# Side-chain choices in a minibinder for a bacteriocin immunity protein

The starting design is an 80-residue minibinder that lays two helices against a bacteriocin immunity protein from Lacticaseibacillus. All structures and binding outcomes here are computed predictions, with no laboratory measurement behind them.

Target sequence: MVAIMVSKDEVVQAMERLNTALAESHPNSDTARYVRQTLKNLTNSDGVAFTGTLQTFFNMAPSIKVSDNFAFSETEKALWDKVFSFKQLGSNLWGASL

Starting design: DPEPDDEDIEDMIQALFYIFDEVEAVLRDDDDDDDEARARRARRDVRTQLKYLRRFFKRYPNVPPAVVTLYLLLEAFARQ

Computed backbone of the complex, before any changes:
């Protein structure tokens, strides 16, 4: 089976860049806090725990961002979109339940 | 605290659709022996997400009615 696979390092790197940007611009926002916690959880997990953490982030993060009172800069939006690009590539191709 | 622009509304709609996707995925996988437990967890998770979304409505009272309708559908699901 040839599947489109996203490496753990690519996901972690993208989340890390987003975390850095939000920590500088909006350090007290719920969004920045959630991105930071997600990065920590992704870095400390693998397999099903990793994909589950990522899927939970895709589900929760949009609601948390909407709840915060700030607008993304152009740079932040690009970083956010990069992270969410993995939802489109991985969510239907990550069939492992392990 | 300006009124929501088109991007704010688009973000809200996207968040609502992600929640609908989560609900559909849980309901689709309902032939397991823990169907009721999965449904309770899904309703609890939706309630948590809706709590965040309510801050948006508090901040921006002039939201298009379609957005309010989508929110209320999810609230009804979560209350069951």
């Amino acid at each position: 089976m040839v599947a489109i696979m996203v490496s753990k390092d690519e996901v972690v790197q993208a989340m890390e860049r987003l975390n850095t940007a939000l920590a500088e611009s909006h350090p007290n926002s719920d969004t920045a806090r959630y991105v930071r916690q997600t990065l920590k959880n992704l870095t400390n997990s693998d397999g099903v725990a990793f994909t589950g953490t990522l899927q939970t982030f895709f589900n929760m993060a949009p609601s948390i961002k909407v709840s915060d009172n700030f607008a993304f800069s152009e740079t932040e939006k690009a970083l956010w979109d990069k992270v969410f690009s993995f939802k489109q590539l991985g969510s239907n191709l990550w069939g492992a339940s392990l | 605290d300006p009124e929501p622009d088109d991007e704010d509304i688009e973000d809200m709609i996207q968040a609502l659709f992600y929640i609908f996707d989560e609900v559909e995925a849980v309901l689709r996988d309902d032939d397991d022996d823990d169907d009721e437990a999965r449904a309770r967890r899904a309703r609890r998770d939706v309630r948590t997400q809706l709590k965040y979304l309510r801050r948006f409505f508090k901040r921006y009272p002039n939201v298009p009615p379609a957005v309010v309708t989508l929110y209320l559908l999810l609230e009804a699901f979560a209350r069951q």

On binder helix 1, M12 rests against target V66, A15 against target P62, Y18 against target P62, F84 and K87, and E22 against target N59. On helix 2, Q49 hydrogen-bonds to the backbone of target N59, Y52 spans target M60, S63, I64 and S67, and L53 and F56 meet target V66. Binder R55 forms a salt bridge with target D30, while R59 hydrogen-bonds to the target backbone at V66, S67 and D68.

Each variant is built from and compared with the parent, the best design so far. Substitutions always refer to the binder.

## 1. E7N + R59M

Problem: What happens when E7N + R59M removes a charge from each helix?

Solution: The variant is less likely to bind, by the model, and has no reliable placement. E7 only grazes target K77, whereas R59 donates hydrogen bonds to the target backbone that methionine cannot supply. That loss is a plausible cause, though neither substitution is tested alone. The starting design remains the parent.

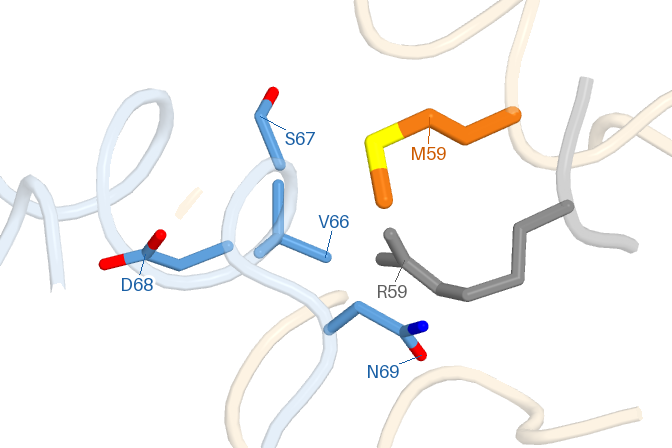
R59M near target V66, S67, D68 and N69, with the old side chain gray, the new one orange and target residues blue. Only one of the repeated predictions is pictured each time, with dashes for its possible hydrogen bonds; only those that persist from model to model count as bonds in the text.

## 2. E7Q

Problem: How does E7Q, an acid-to-amide change in helix 1, affect the complex?

Solution: It is predicted to stabilize the complex and is carried forward. Where E7 brushes target K77, Q7 lies against target A71 and hydrogen-bonds to the backbone of F72. Glutamine can donate as well as accept hydrogen bonds, which probably suits this loop. Binder D21 also gains a salt bridge with target K87.

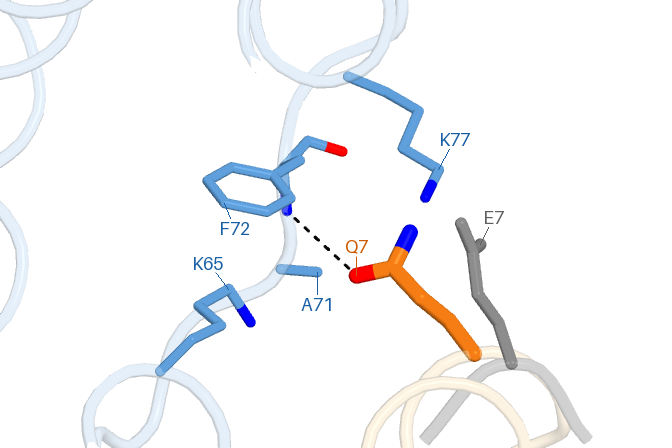
E7Q with target K65, A71, F72 and K77.

## 3. Q7Y + Q49N

Problem: What follows when Q7Y + Q49N enlarges one glutamine site and shortens another?

Solution: The pair is predicted to destabilize the complex greatly, so the parent stays. The binder's position becomes uncertain. Tyrosine lacks the amide with which Q7 meets target F72, and asparagine may be too short to reach the backbone of target N59 from helix 2. Either could be responsible.

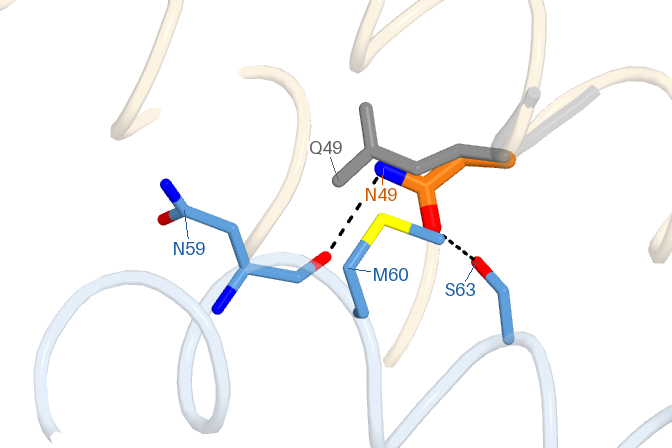
Q49N with target N59, M60 and S63.

## 4. I19N + R59K

Problem: How does the design fare with I19N + R59K, which keeps the positive charge at position 59?

Solution: By the model, it is far less likely to bind, with no dependable arrangement, and is dropped. Lysine may not reproduce arginine's spread of hydrogen bonds along the target backbone. I19 scarcely meets target S63, but a polar replacement could disturb how helix 1 packs within the binder.

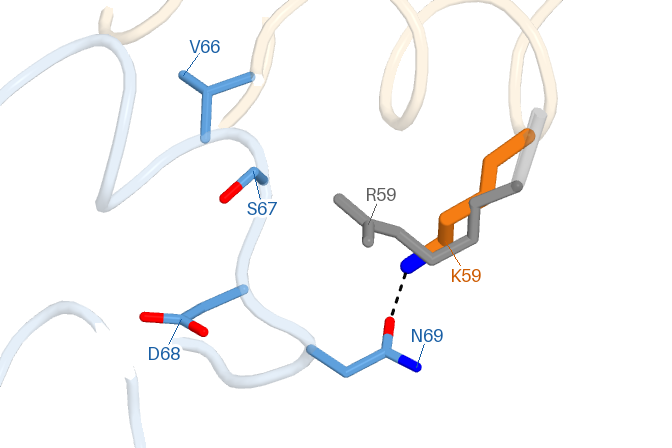
R59K with target V66, S67, D68 and N69.

## 5. D8Q

Problem: What does D8Q do at a helix 1 position with no consistent target contact?

Solution: Predicted binding is essentially unchanged, and the parent is retained. Binder Q8 and Y60 both gain hydrogen bonds to target N69, while binder D21 loses its salt bridge with target K87. The gains and loss may offset each other.

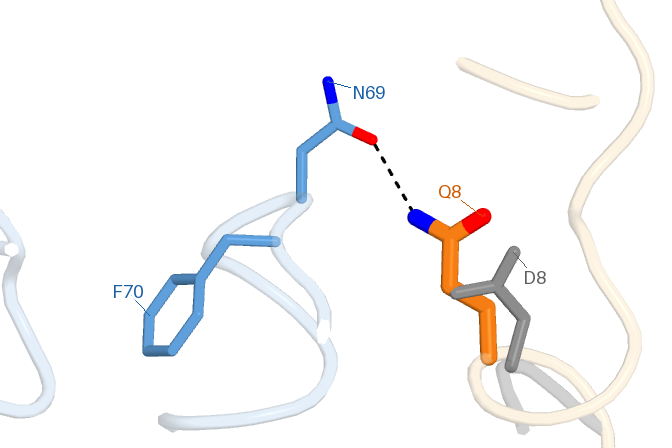
D8Q with target N69 and F70.

## 6. L53H + F56K

Problem: What is the effect of placing polar side chains on helix 2 with L53H + F56K?

Solution: Strong destabilization of the complex is predicted, and neither substitution is kept. In the parent, both positions cover target V66, and L53 also meets target S63. The variant cannot be placed with confidence, perhaps because histidine and charged lysine make poor neighbors for a nonpolar valine.

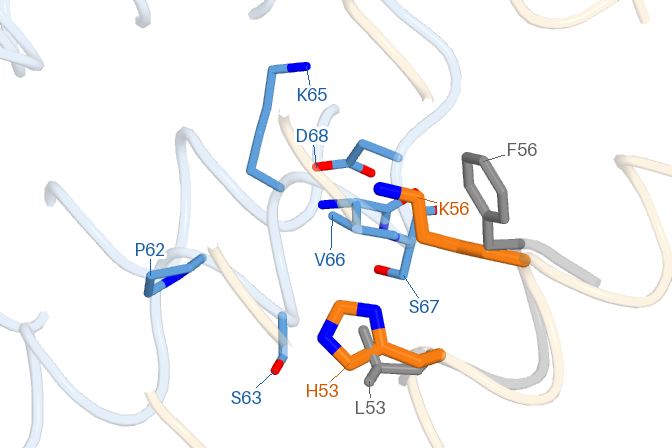
L53H + F56K laid onto the parent's pose, with target residues including S63, V66 and S67.

## 7. D8Q + D45Q

Problem: What happens when D8Q + D45Q turns an aspartate on each helix into glutamine?

Solution: This variant is more likely to bind, by the model, and becomes the parent. D45 hardly reaches target M60, but the longer Q45 rests against target N59 and hydrogen-bonds to it. Binder Q8 and Y60 again bond to target N69, and binder D21 again loses its salt bridge. Since D8Q alone is neutral, D45Q appears to make the difference, at least alongside Q8.

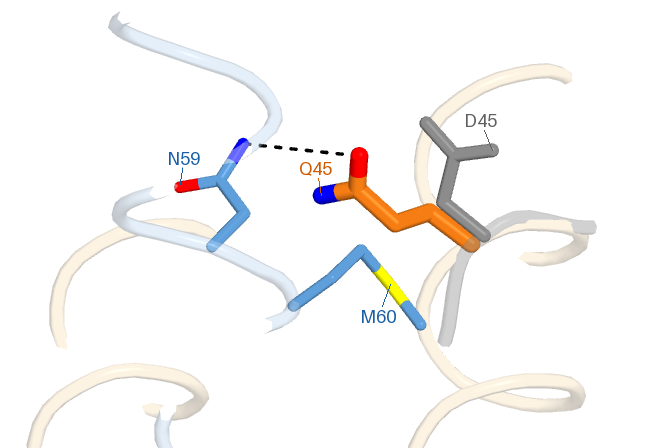
D45Q with target N59 and M60.

## 8. L53I + F56Y

Problem: How does L53I + F56Y, a conservative pair on helix 2, compare with the parent?

Solution: The pair is predicted to stabilize the complex, and both are adopted. The partners stay the same: target S63 and V66 for I53, and target V66 for Y56. Altered branching and an added hydroxyl preserve the nonpolar surface and may refine the fit, but the contacts do not explain the gain.

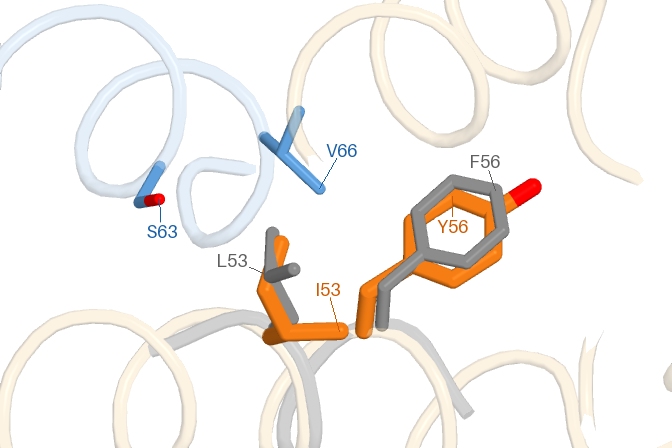
L53I + F56Y with target S63 and V66.

## 9. E22Q + Q49S

Problem: What comes of E22Q + Q49S, both near target N59?

Solution: Binding is much less likely, by the model, so the parent stands. Q22 sits more closely against target N59 than E22 does, but S49 loses the backbone hydrogen bond there and only skims target M60 and S63. Binder Q45 and I53 lose contact with target M60 and V66, respectively. New links from binder D21 to target K87 and binder Q45 to target N59 apparently fail to compensate.

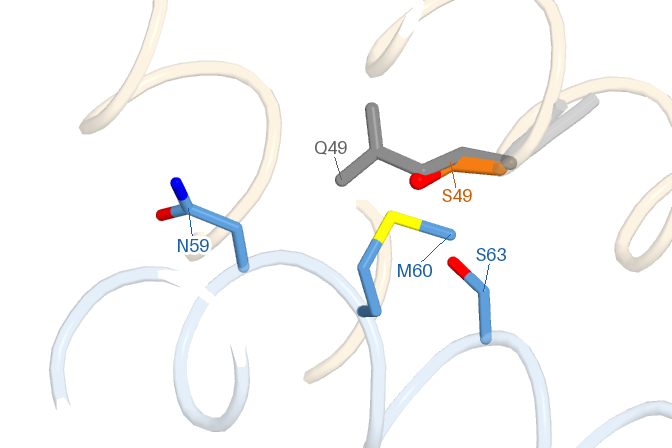
Q49S with target N59, M60 and S63.

## 10. Y56F

Problem: What does reversing one earlier substitution with Y56F do while I53 stays?

Solution: The reversal is predicted to destabilize the complex, so Y56 remains. Either ring lies against target V66, leaving the difference unexplained by contacts. The comparison does isolate a preference for tyrosine in this setting, without establishing whether L53I helps.

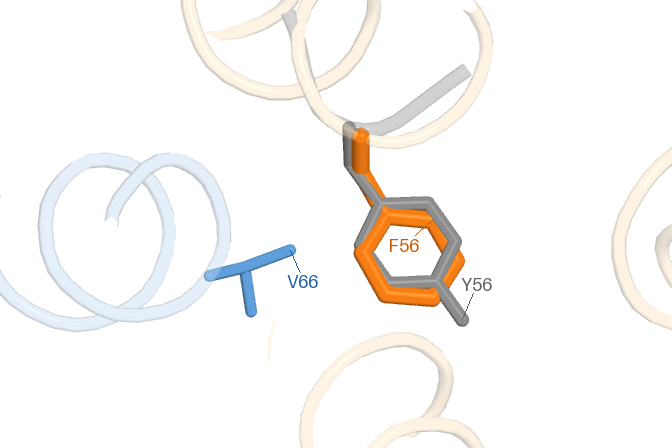
Y56F with target V66.

## 11. Y18S + Y56F

Problem: How does replacing a tyrosine on each helix with Y18S + Y56F turn out?

Solution: The variant is far less likely to bind, by the model, and is set aside. Y18 covers target P62, whereas S18 merely brushes target K87. Binder I53 also loses target S63 and V66, although binder E22 gains a hydrogen bond to target N59. The setback exceeds that of Y56F alone, suggesting that an aromatic ring against the proline matters.

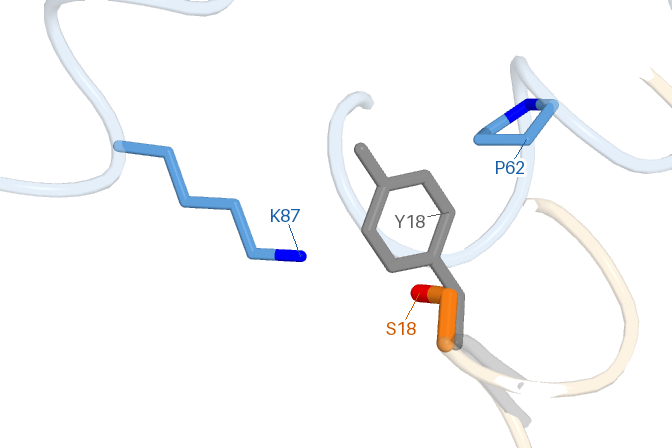
Y18S with target P62 and K87.

## 12. Q49S

Problem: What does Q49S do on its own?

Solution: It is predicted to destabilize the complex severely, and Q49 stays. The backbone hydrogen bond to target N59 disappears again, along with close packing against target M60 and S63, and binder I53 loses target V66. Binder A15, D21 and Q45 gain contacts with target S63, K87 and T56, respectively, without rescuing the result. Serine is probably too short for this site, which could also account for variant 9.

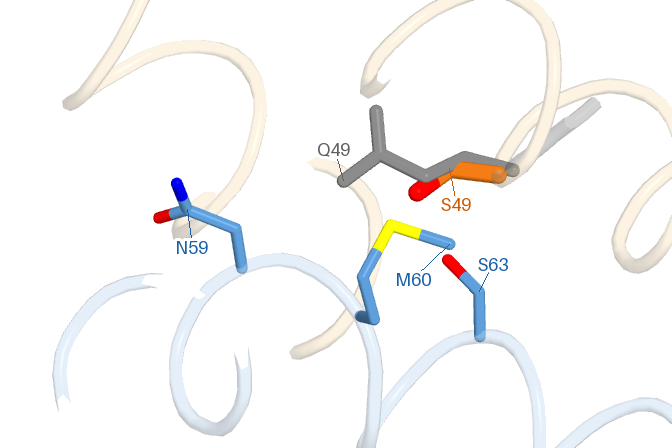
Q49S with target N59, M60 and S63.

## 13. D11E + D30R

Problem: What results when D11E + D30R lengthens an acid in helix 1 and reverses a charge in a binder loop?

Solution: By the model, the design becomes much less likely to bind, and the pair is discarded. E11 keeps the salt bridge to target K65 and adds packing against it, while binder position 30 has no lasting target contact in either form. Binder Q8 loses its hydrogen bond to target N69, and binder E22 settles against target N59. These modest shifts do not explain so large a decline or identify its source.

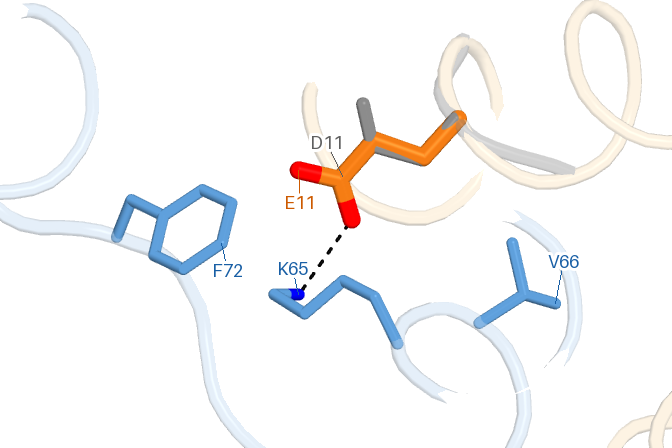
D11E with target K65, V66 and F72.

## 14. Y60F

Problem: What happens when Y60F removes a hydroxyl from the loop after helix 2?

Solution: The predicted stability of the complex stays about level, and the parent keeps Y60. Phenylalanine loses the hydrogen bond to target N69 and makes only glancing contact with it. That bond seems to contribute little, perhaps because water can replace it.

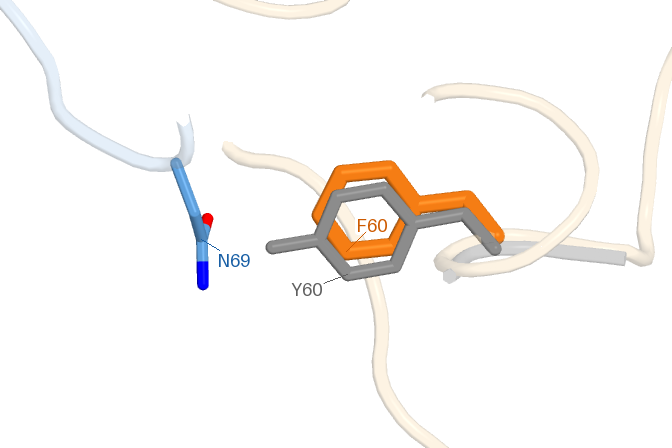
Y60F with target N69.

## 15. Y52M

Problem: How does Y52M, which trades a ring for a flexible chain on helix 2, fare?

Solution: A large destabilization of the complex is predicted, so Y52 is retained. Methionine still meets target M60, S63 and I64, but not S67. Binder R55 loses its salt bridge with target D30 and its contact with target S67, and binder T48 leaves target M60. Gains between binder E22 and target N59, and binder Q49 and target S63, appear insufficient. The broad ring may help seat its neighbors.

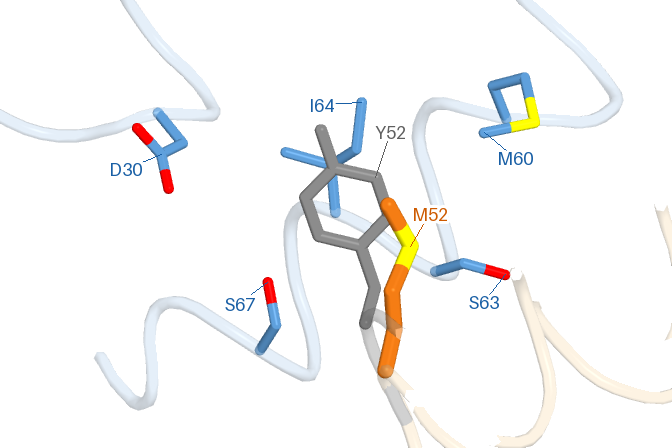
Y52M with target D30, M60, S63, I64 and S67.

## 16. D5W

Problem: What does D5W do in the loop before helix 1?

Solution: It makes binding far less likely, by the model, and is not adopted. D5 only grazes target A71, and the variant has no trustworthy placement, so contacts offer no explanation. Tryptophan might crowd the target loop, or the start of the helix might miss aspartate's favorable charge.

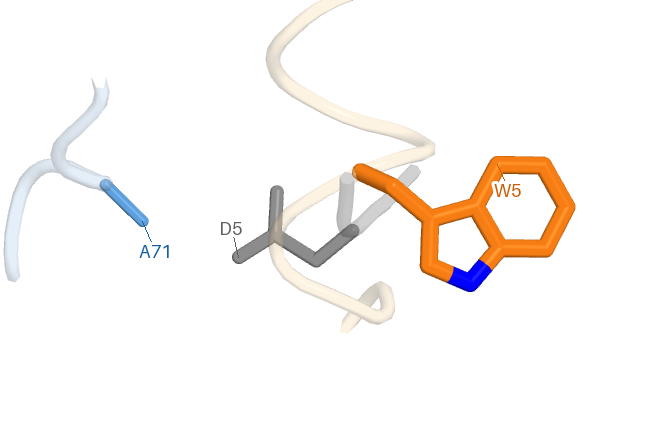
D5W with target A71.

## 17. R59H + Y60F

Problem: What is the outcome of R59H + Y60F where helix 2 meets its loop?

Solution: The pair is predicted to destabilize the complex sharply, leaving no clear binding position, and the parent stays. In the parent, R59 bonds to the backbone of target S67 and lies against target N69, to which Y60 hydrogen-bonds. Because Y60F alone changes little, R59H is the likelier cause: histidine is shorter than arginine and mostly uncharged.

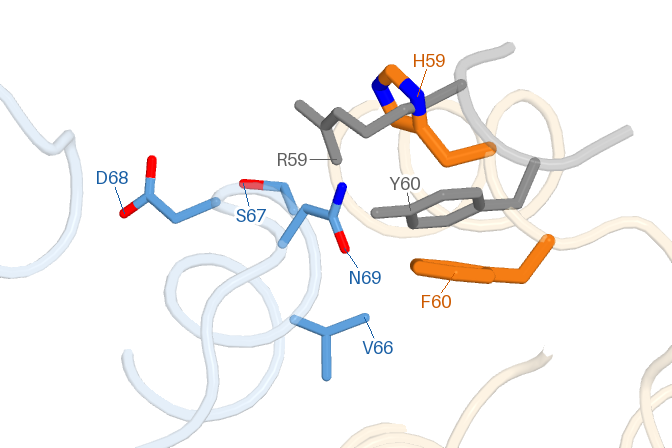
R59H + Y60F with target V66, S67, D68 and N69.

## The final design

The best design carries E7Q + D8Q + D45Q + L53I + F56Y. By the model, it is far more likely to bind than the starting design, and its interface is confidently predicted.

Final sequence: DPEPDDQQIEDMIQALFYIFDEVEAVLRDDDDDDDEARARRARRQVRTQLKYIRRYFKRYPNVPPAVVTLYLLLEAFARQ

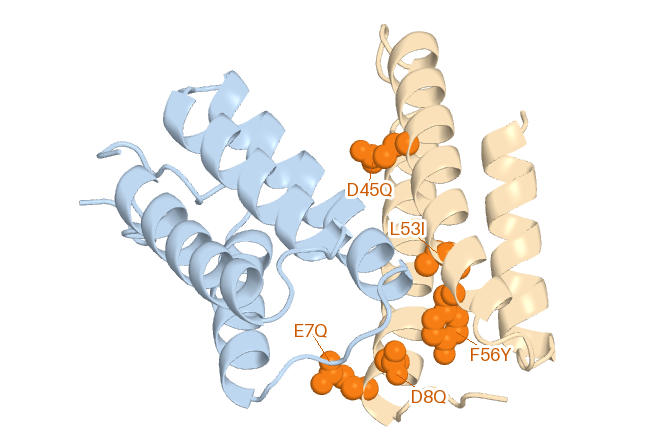
The final complex, with the target pale blue, the binder pale orange and side chains that differ from the start as orange spheres.

## What this target wants from a binder

The predictions favor broad, largely nonpolar cover for the target's helical surface: binder Y18 over target P62, binder Y52 across target M60, S63, I64 and S67, and binder M12, I53 and Y56 around target V66. Tyrosine is preferred to phenylalanine at position 56.

They also favor long polar side chains that reach the target backbone, with binder Q7 at target F72, Q49 at target N59 and, on less direct evidence, R59 at target S67. Binder Q45 appears to help beside target N59 and M60. Binder D11 and R55 pair with the charges of target K65 and D30, though neither is tested alone, while the hydrogen bond from binder Y60 seems dispensable.

The predictions argue against serine at binder position 49, methionine at 52 and tryptophan at 5. Paired substitutions suggest also avoiding a small residue at 18, histidine and lysine at 53 and 56, and replacements for arginine at 59.